# Side-chain replacements in a minibinder against a DUF2383 protein

The site on this DUF2383 domain-containing protein from Nevskiaceae poses a problem of mixed chemistry. Its helices expose a tryptophan and small nonpolar residues among acids and bases, so a binder must cover a greasy surface without burying unpaired charges. The starting design was a helical minibinder of 94 residues.

Target sequence: MDDTIKTLNNLIETSEDGLKGFKEAAEKATEAKLKLLFNERAAACQQSANELQSLVTSLGGKPETSGSVAGAAHRGWVKVKAAVSDSNVAVLEEVERGEDYAKAAYGKALKANLPPQVRSVVERQYQGVLSNHDRIRDLRNQYRAAA

Starting binder: DDDDDLDELERKLRRLREVAREHEQEYRNMFRELREELREARRDGDDDEDSEEAEEYLEEQIERLESAYEDFREDAEEDIRELEEAIRRERRRR

Co-folded model of the target and the binder:
Amino acid sequence: MDDTIKTLNNLIETSEDGLKGFKEAAEKATEAKLKLLFNERAAACQQSANELQSLVTSLGGKPETSGSVAGAAHRGWVKVKAAVSDSNVAVLEEVERGEDYAKAAYGKALKANLPPQVRSVVERQYQGVLSNHDRIRDLRNQYRAAA
Amino acid sequence: DDDDDLDELERKLRRLREVAREHEQEYRNMFRELREELREARRDGDDDEDSEEAEEYLEEQIERLESAYEDFREDAEEDIRELEEAIRRERRRR
Repeated sequence: MDDTIKTLNNLIETSEDGLKGFKEAAEKATEAKLKLLFNERAAACQQSANELQSLVTSLGGKPETSGSVAGAAHRGWVKVKAAVSDSNVAVLEEVERGEDYAKAAYGKALKANLPPQVRSVVERQYQGVLSNHDRIRDLRNQYRAAA
Repeated sequence: DDDDDLDELERKLRRLREVAREHEQEYRNMFRELREELREARRDGDDDEDSEEAEEYLEEQIERLESAYEDFREDAEEDIRELEEAIRRERRRR
């Protein structure tokens, strides 16, 4: 049970980093279609964090509420880079790296021995991460080629 | 016209180098803070499970920060090279 709570809190931290990353990406992107995409992904990350927090609470644990130091450092670089270069490429690269980390974090979580109800939620969220990762990578490649 | 384009590229390159250097210092500060927190956690809670949990978390955060730092270095070096090439192309054009 404590191992399950630790696993969920790591995914909450990951989802909080995603939320912050997509919100900042939406702010810095210059095209409406990217802003819409990033705001939709931010909302999805918020929903994922909320779901996982509810699971932790129902298991008697204390839910994580913040992102990581590494995530904050990464976002800090993207912010200053976007001010001196192509901001659309910069933010797509940032969110793609974040999605790489999320994909790995969810994959590791699913290798743990999770209760069935917890596993079901984590697996559904993982499928969302996989789908978004492929979409972001394709957009990043498109924008880098056009730049 | 051509002088304006080259001046802009050179200004961008100087600015990019400046922000990369400043962000390098930010990484040094973040590493120092995390390592200090880890040392404090080791001193204060040697003998209990909560202390081990805090140490493990901080060790993981340091590992993640090391990976983020490596990514930042590669990204900054690539962007600087691209601007340097763009400046060389613009100089050859005129």

All structures were computed rather than measured, and changes in binding reflect how a structure prediction model scored each variant's interface. Each round was made from, and compared with, the best design so far, called the parent sequence. Residues belong to the binder unless marked as the target's.

## Contacts along the two binder helices

Round 1 combined V19I, Q61A and E82R, and predicted binding was weaker. In the parent sequence, V19 on helix 1 lay against target V80. On helix 2, Q61 hydrogen-bonded to target E13 and the backbone of target V69, while E82 had no steady partner. Alanine cannot make those side-chain bonds, but the variant could not be placed reliably, leaving the cause uncertain.

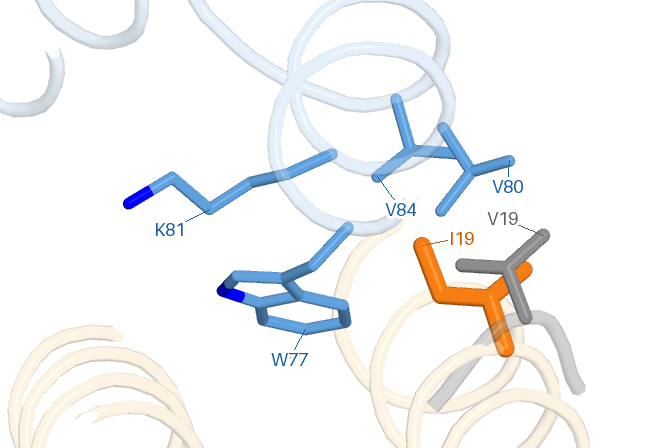
V19I near target W77, V80, K81 and V84, with the old side chain gray, the new one orange and target residues blue. These views use one predicted model apiece and draw its polar contacts as dashes; the discussion ignores those that don't recur across predictions.

In round 2, K12Y and L65M were predicted to impair binding severely. K12 on helix 1 had grazed target V84, and L65 on helix 2 had covered target V69 and A70. No dependable complex emerged to show which replacement was responsible.

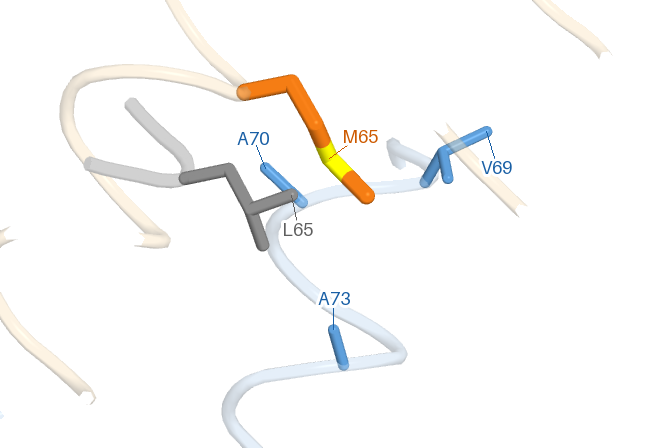
L65M beside target V69, A70 and A73.

H23Y with A68E, in round 3, was predicted to improve binding and became the parent sequence. On helix 1, Y23 kept the histidine's hydrogen bonds to the backbone of target A73 and W77 and extended its packing to A73. On helix 2, A68 had only brushed target A70, whereas E68 lay against target H74, hydrogen-bonded to it and formed a salt bridge with target R97. Either the larger ring or the complementary charge could have contributed.

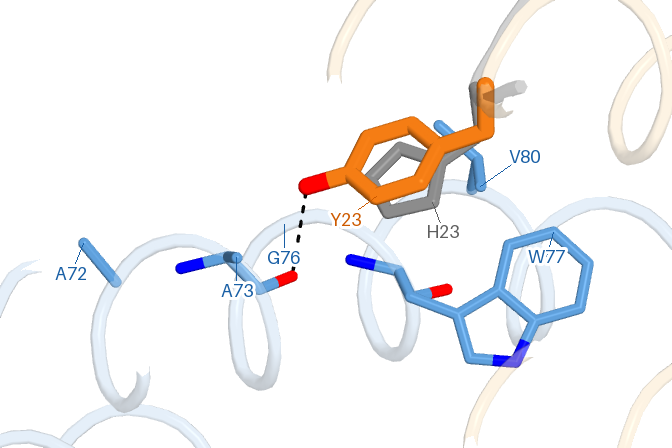
H23Y among target A72, A73, G76, W77 and V80.

Round 4 introduced L34A and E53I, which were far inferior by the score. L34 on helix 1 had rested on target V69, and E53 on helix 2 had scarcely reached target K6. Shortening the leucine may have removed useful nonpolar cover, although the variant's position was unresolved.

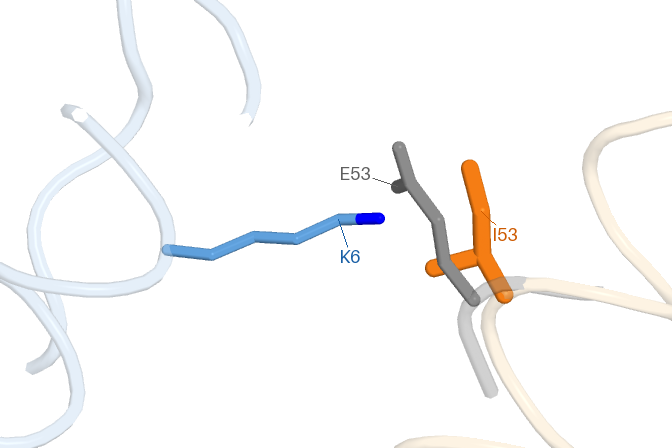
E53I near target K6, with the variant laid onto the earlier design's pose.

With L16P and Q61A in round 5, predicted binding was much weaker, and no trustworthy arrangement was found. L16 had only skimmed target W77 and V84, but proline there could disrupt helix 1 because it lacks a backbone hydrogen-bond donor. The side chain that bonded to target E13 and V69 was also removed again.

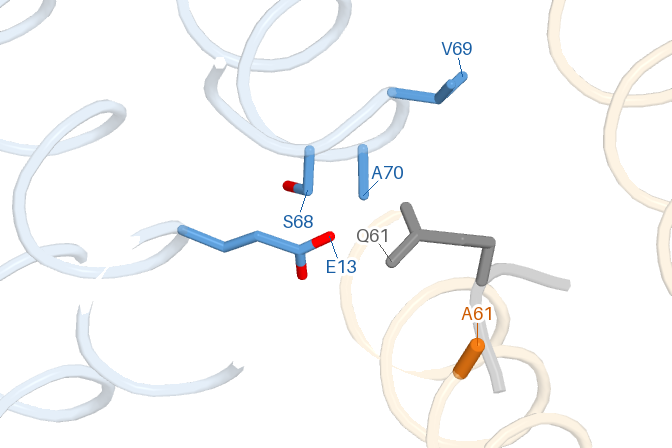
Q61A near target E13, S68, V69 and A70.

## The surface around target W77

Round 6 paired Y27I with D75E and was predicted to destabilize the complex greatly. I27 on helix 1 still touched target A73. On helix 2, E75 kept the salt bridge to target K81 but traded the aspartate's hydrogen bond to target W77 for packing. Y23 lost its bond to the W77 backbone and R64 its salt bridge to target E13, suggesting a wider shift attributable to neither replacement alone.

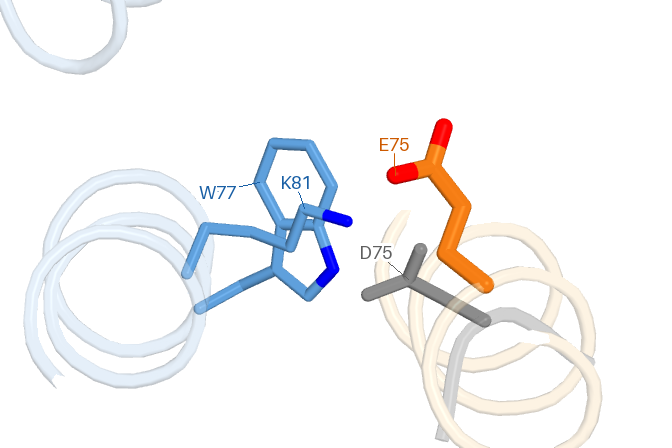
D75E beside target W77 and K81, with the old binder laid onto the new pose.

F72M and D79N, tested in round 7, were inferior by the score. Both lay on helix 2. Methionine still met target W77, though without the phenylalanine's flat aromatic face. Neutral N79 gave up the salt bridge to target K81 and offered little contact in return.

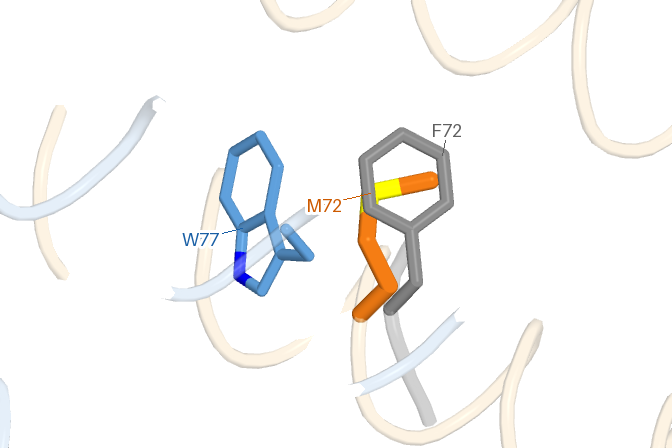
F72M against target W77.

Round 8 brought R15L, V19M and D71Y; predicted binding was stronger, and all were carried forward. On helix 1, L15 retained the arginine's contact with target V84, a nonpolar partner suited to leucine. M19 kept target V80 but lost W77 and V84. On helix 2, D71 had hardly met target R97, whereas Y71 lay against both R97 and H74. That broader aromatic contact was a plausible, though not isolated, source of the gain.

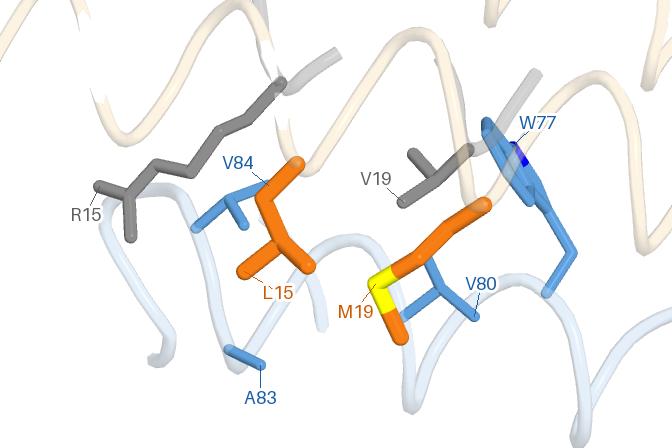
V19M and R15L near target W77, V80, A83 and V84.

In round 9, Q25G and F72G were predicted to impair binding sharply. Position 25 on helix 1 had no steady target contact in either form, but G72 left target W77 almost untouched. Hydrogen bonds from Y23 to the W77 backbone and from Q61 to target E13 also disappeared. Lost aromatic packing and glycine's tendency to loosen helices were both possible causes.

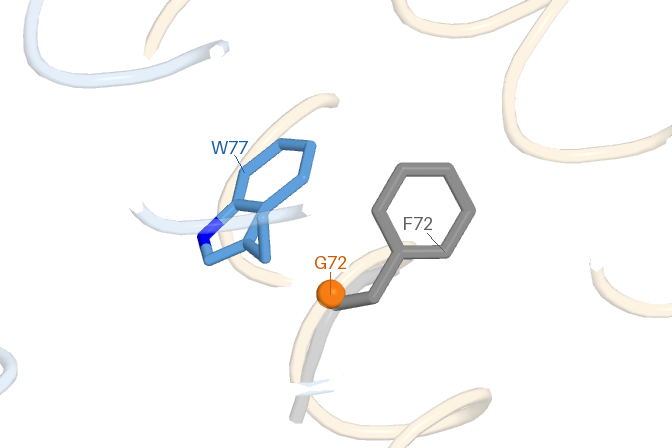
F72G beside target W77.

## The target's N-terminal edge and the W77 region

E33D, E53R and F72G made round 10 far inferior by the score. Position 33 on helix 1 stayed clear of the target. R53 gained salt bridges to target D2 and D3, where the glutamate had no steady partner. These apparently could not offset G72's near loss of target W77, which came with L65 leaving target A70 and Y71 leaving target H74.

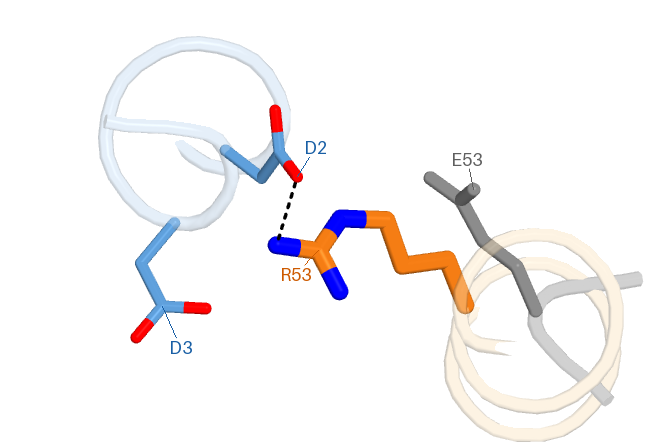
E53R near target D2 and D3.

Round 11 combined E53R with D75E, and predicted binding was far weaker. R53 paired with target D2, while E75 kept its salt bridge to target K81 and packed against W77 instead of hydrogen-bonding to it. The same L65 and Y71 contacts vanished even with F72 present, so the new peripheral ion pair may have drawn helix 2 out of position.

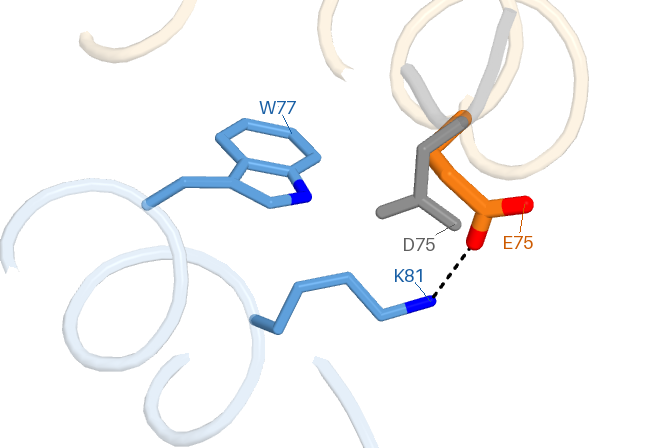
D75E near target W77 and K81.

## The patch around target V69, A70 and A73

L65S, Y71K and A76V, in round 12, were predicted to destabilize the complex severely, and the binder found no reliable placement. Serine put a small polar group where leucine had covered target V69 and A70. Lysine put a positive charge where tyrosine had met target R97, and valine enlarged a helix 2 contact with target W77. The first two looked chemically mismatched, but their effects could not be separated.

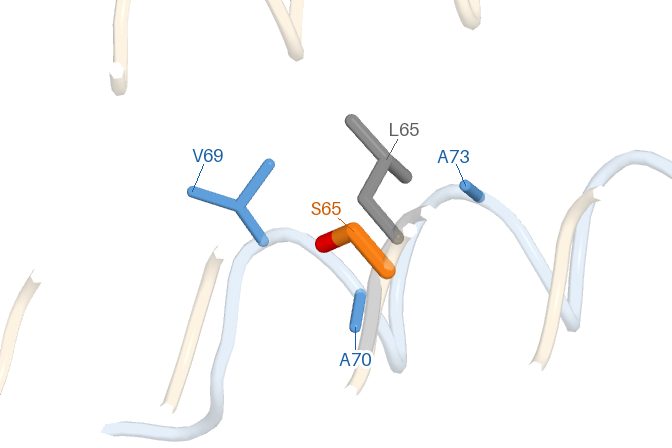
L65S beside target V69, A70 and A73.

For M30L, L65F and Y71M in round 13, predicted binding was much weaker, with no credible pose. M30 on helix 1 had covered target V69 and A73, sharing V69 with L65. Branched leucine and rigid phenylalanine may have fitted this patch poorly, while Y71M removed the ring from target H74 and R97.

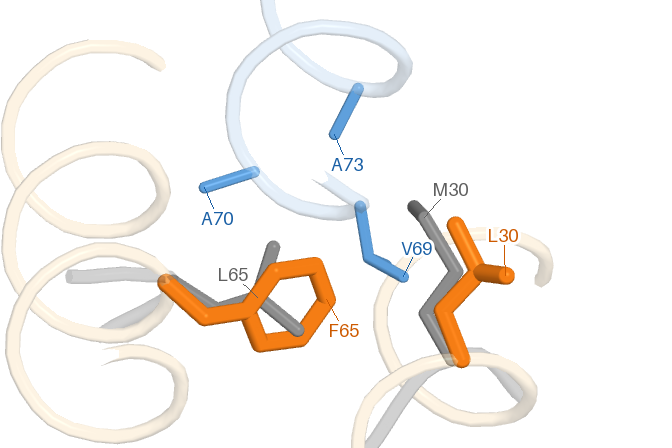
L65F and M30L near target V69, A70 and A73.

Round 14, with L65M and A76F, was superior by the score and supplied the next parent sequence. Flexible M65 kept target V69 and A70 and also reached A73. F76 touched target W77, as alanine had, and Y71 now met it too. The added packing apparently outweighed losses that included the Q61 bond to target E13. Methionine was thus acceptable here, suggesting that round 2 reflected K12Y or the different background.

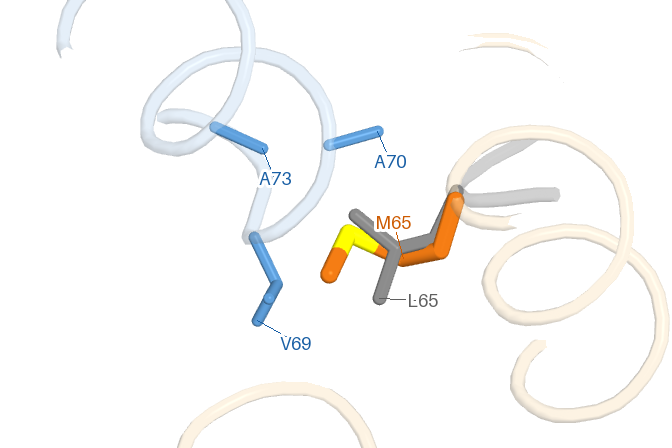
L65M against target V69, A70 and A73.

## Helix 2 and the target's charged flanks

In round 15, L16E and E68Y were predicted to impair binding greatly. The first placed a charge where leucine had touched nonpolar target V84, and the second removed the acid paired with target R97. Either could have mattered, as the complex was too uncertain to interpret.

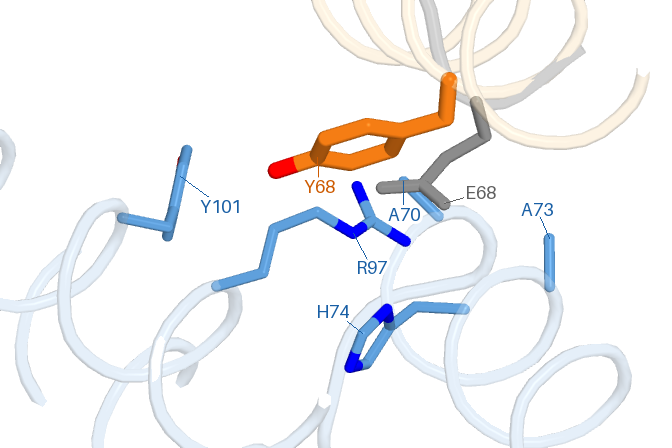
E68Y near target A70, A73, H74, R97 and Y101, with the variant laid onto the earlier design's pose.

Round 16 introduced L15E, Y23G and E68P and was far inferior by the score, again without a settled pose. It put an acid at the contact with target V84, stripped the ring from target A73, G76 and W77, and replaced the partner of target R97 with helix-breaking proline.

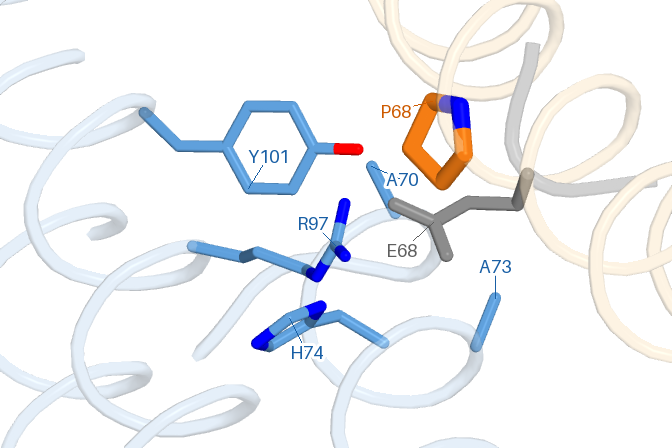
E68P near target A70, A73, H74, R97 and Y101.

D75E, F76A and D79I, in round 17, were predicted to stabilize the complex and were retained. I79 exchanged a salt bridge to target K81 for packing on target W77 and V84, and the restored A76 still touched W77. E75 maintained its K81 pairing despite lying near target E93 and E94. Since D75E had also appeared in poorer variants, the new nonpolar contacts were a likelier explanation, though none was tested alone.

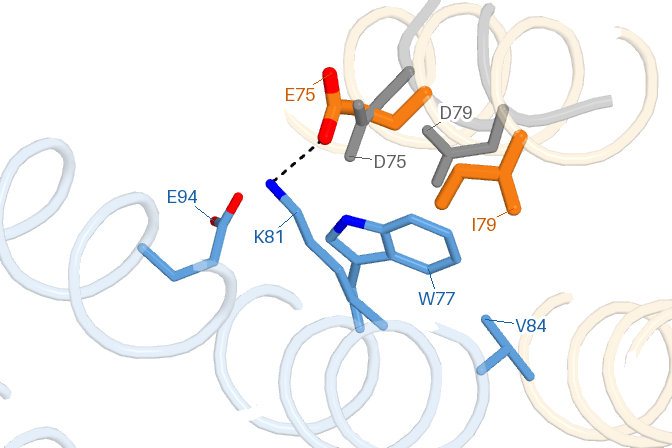
D75E and D79I near target W77, K81, V84 and E94.

With E53R, E70A and F72G in round 18, predicted binding was far weaker. Position 53 exchanged one like-charge neighbor, target D3, for another, target K6. Position 70 on helix 2 had no steady contact before or after. G72 again lost nearly all contact with target W77, and Y23 no longer packed on target A73.

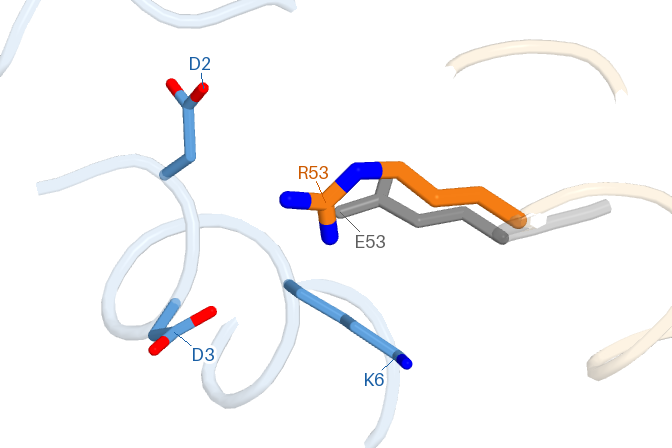
E53R near target D2, D3 and K6.

## The assembled interface

The best design overall came from round 17. It carried R15L, V19M, H23Y, L65M, A68E, D71Y, D75E and D79I, had a confidently modelled interface and was far superior to the start by the score.

Final binder: DDDDDLDELERKLRLLREMAREYEQEYRNMFRELREELREARRDGDDDEDSEEAEEYLEEQIERMESEYEYFREEAEEIIRELEEAIRRERRRR

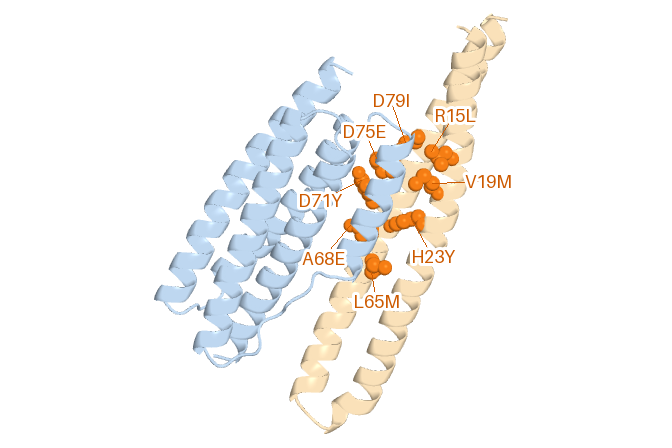
The final complex, with the target pale blue, the binder pale orange and side chains that differ from the start as orange spheres.

The predictions favored surrounding target W77 with aromatic side chains at binder positions 23, 71 and 72, together with A76 and I79. Nonpolar L15, L16 and M19 covered the target's V80, A83 and V84 region, while M30, L34 and M65 covered its V69, A70 and A73 patch. At the flanks, the favored design placed acids at 68 and 75 opposite target R97 and K81, with Y57 hydrogen-bonded to target E13 and R64 to target S68 and Y101.

The predictions disfavored variants with glycine or proline at helical contacts, acids facing target V84, serine or phenylalanine at 65, alanine at 61, or arginine at 53, even when that arginine gained salt bridges. Because every round changed several residues, these preferences remain inferences from combinations.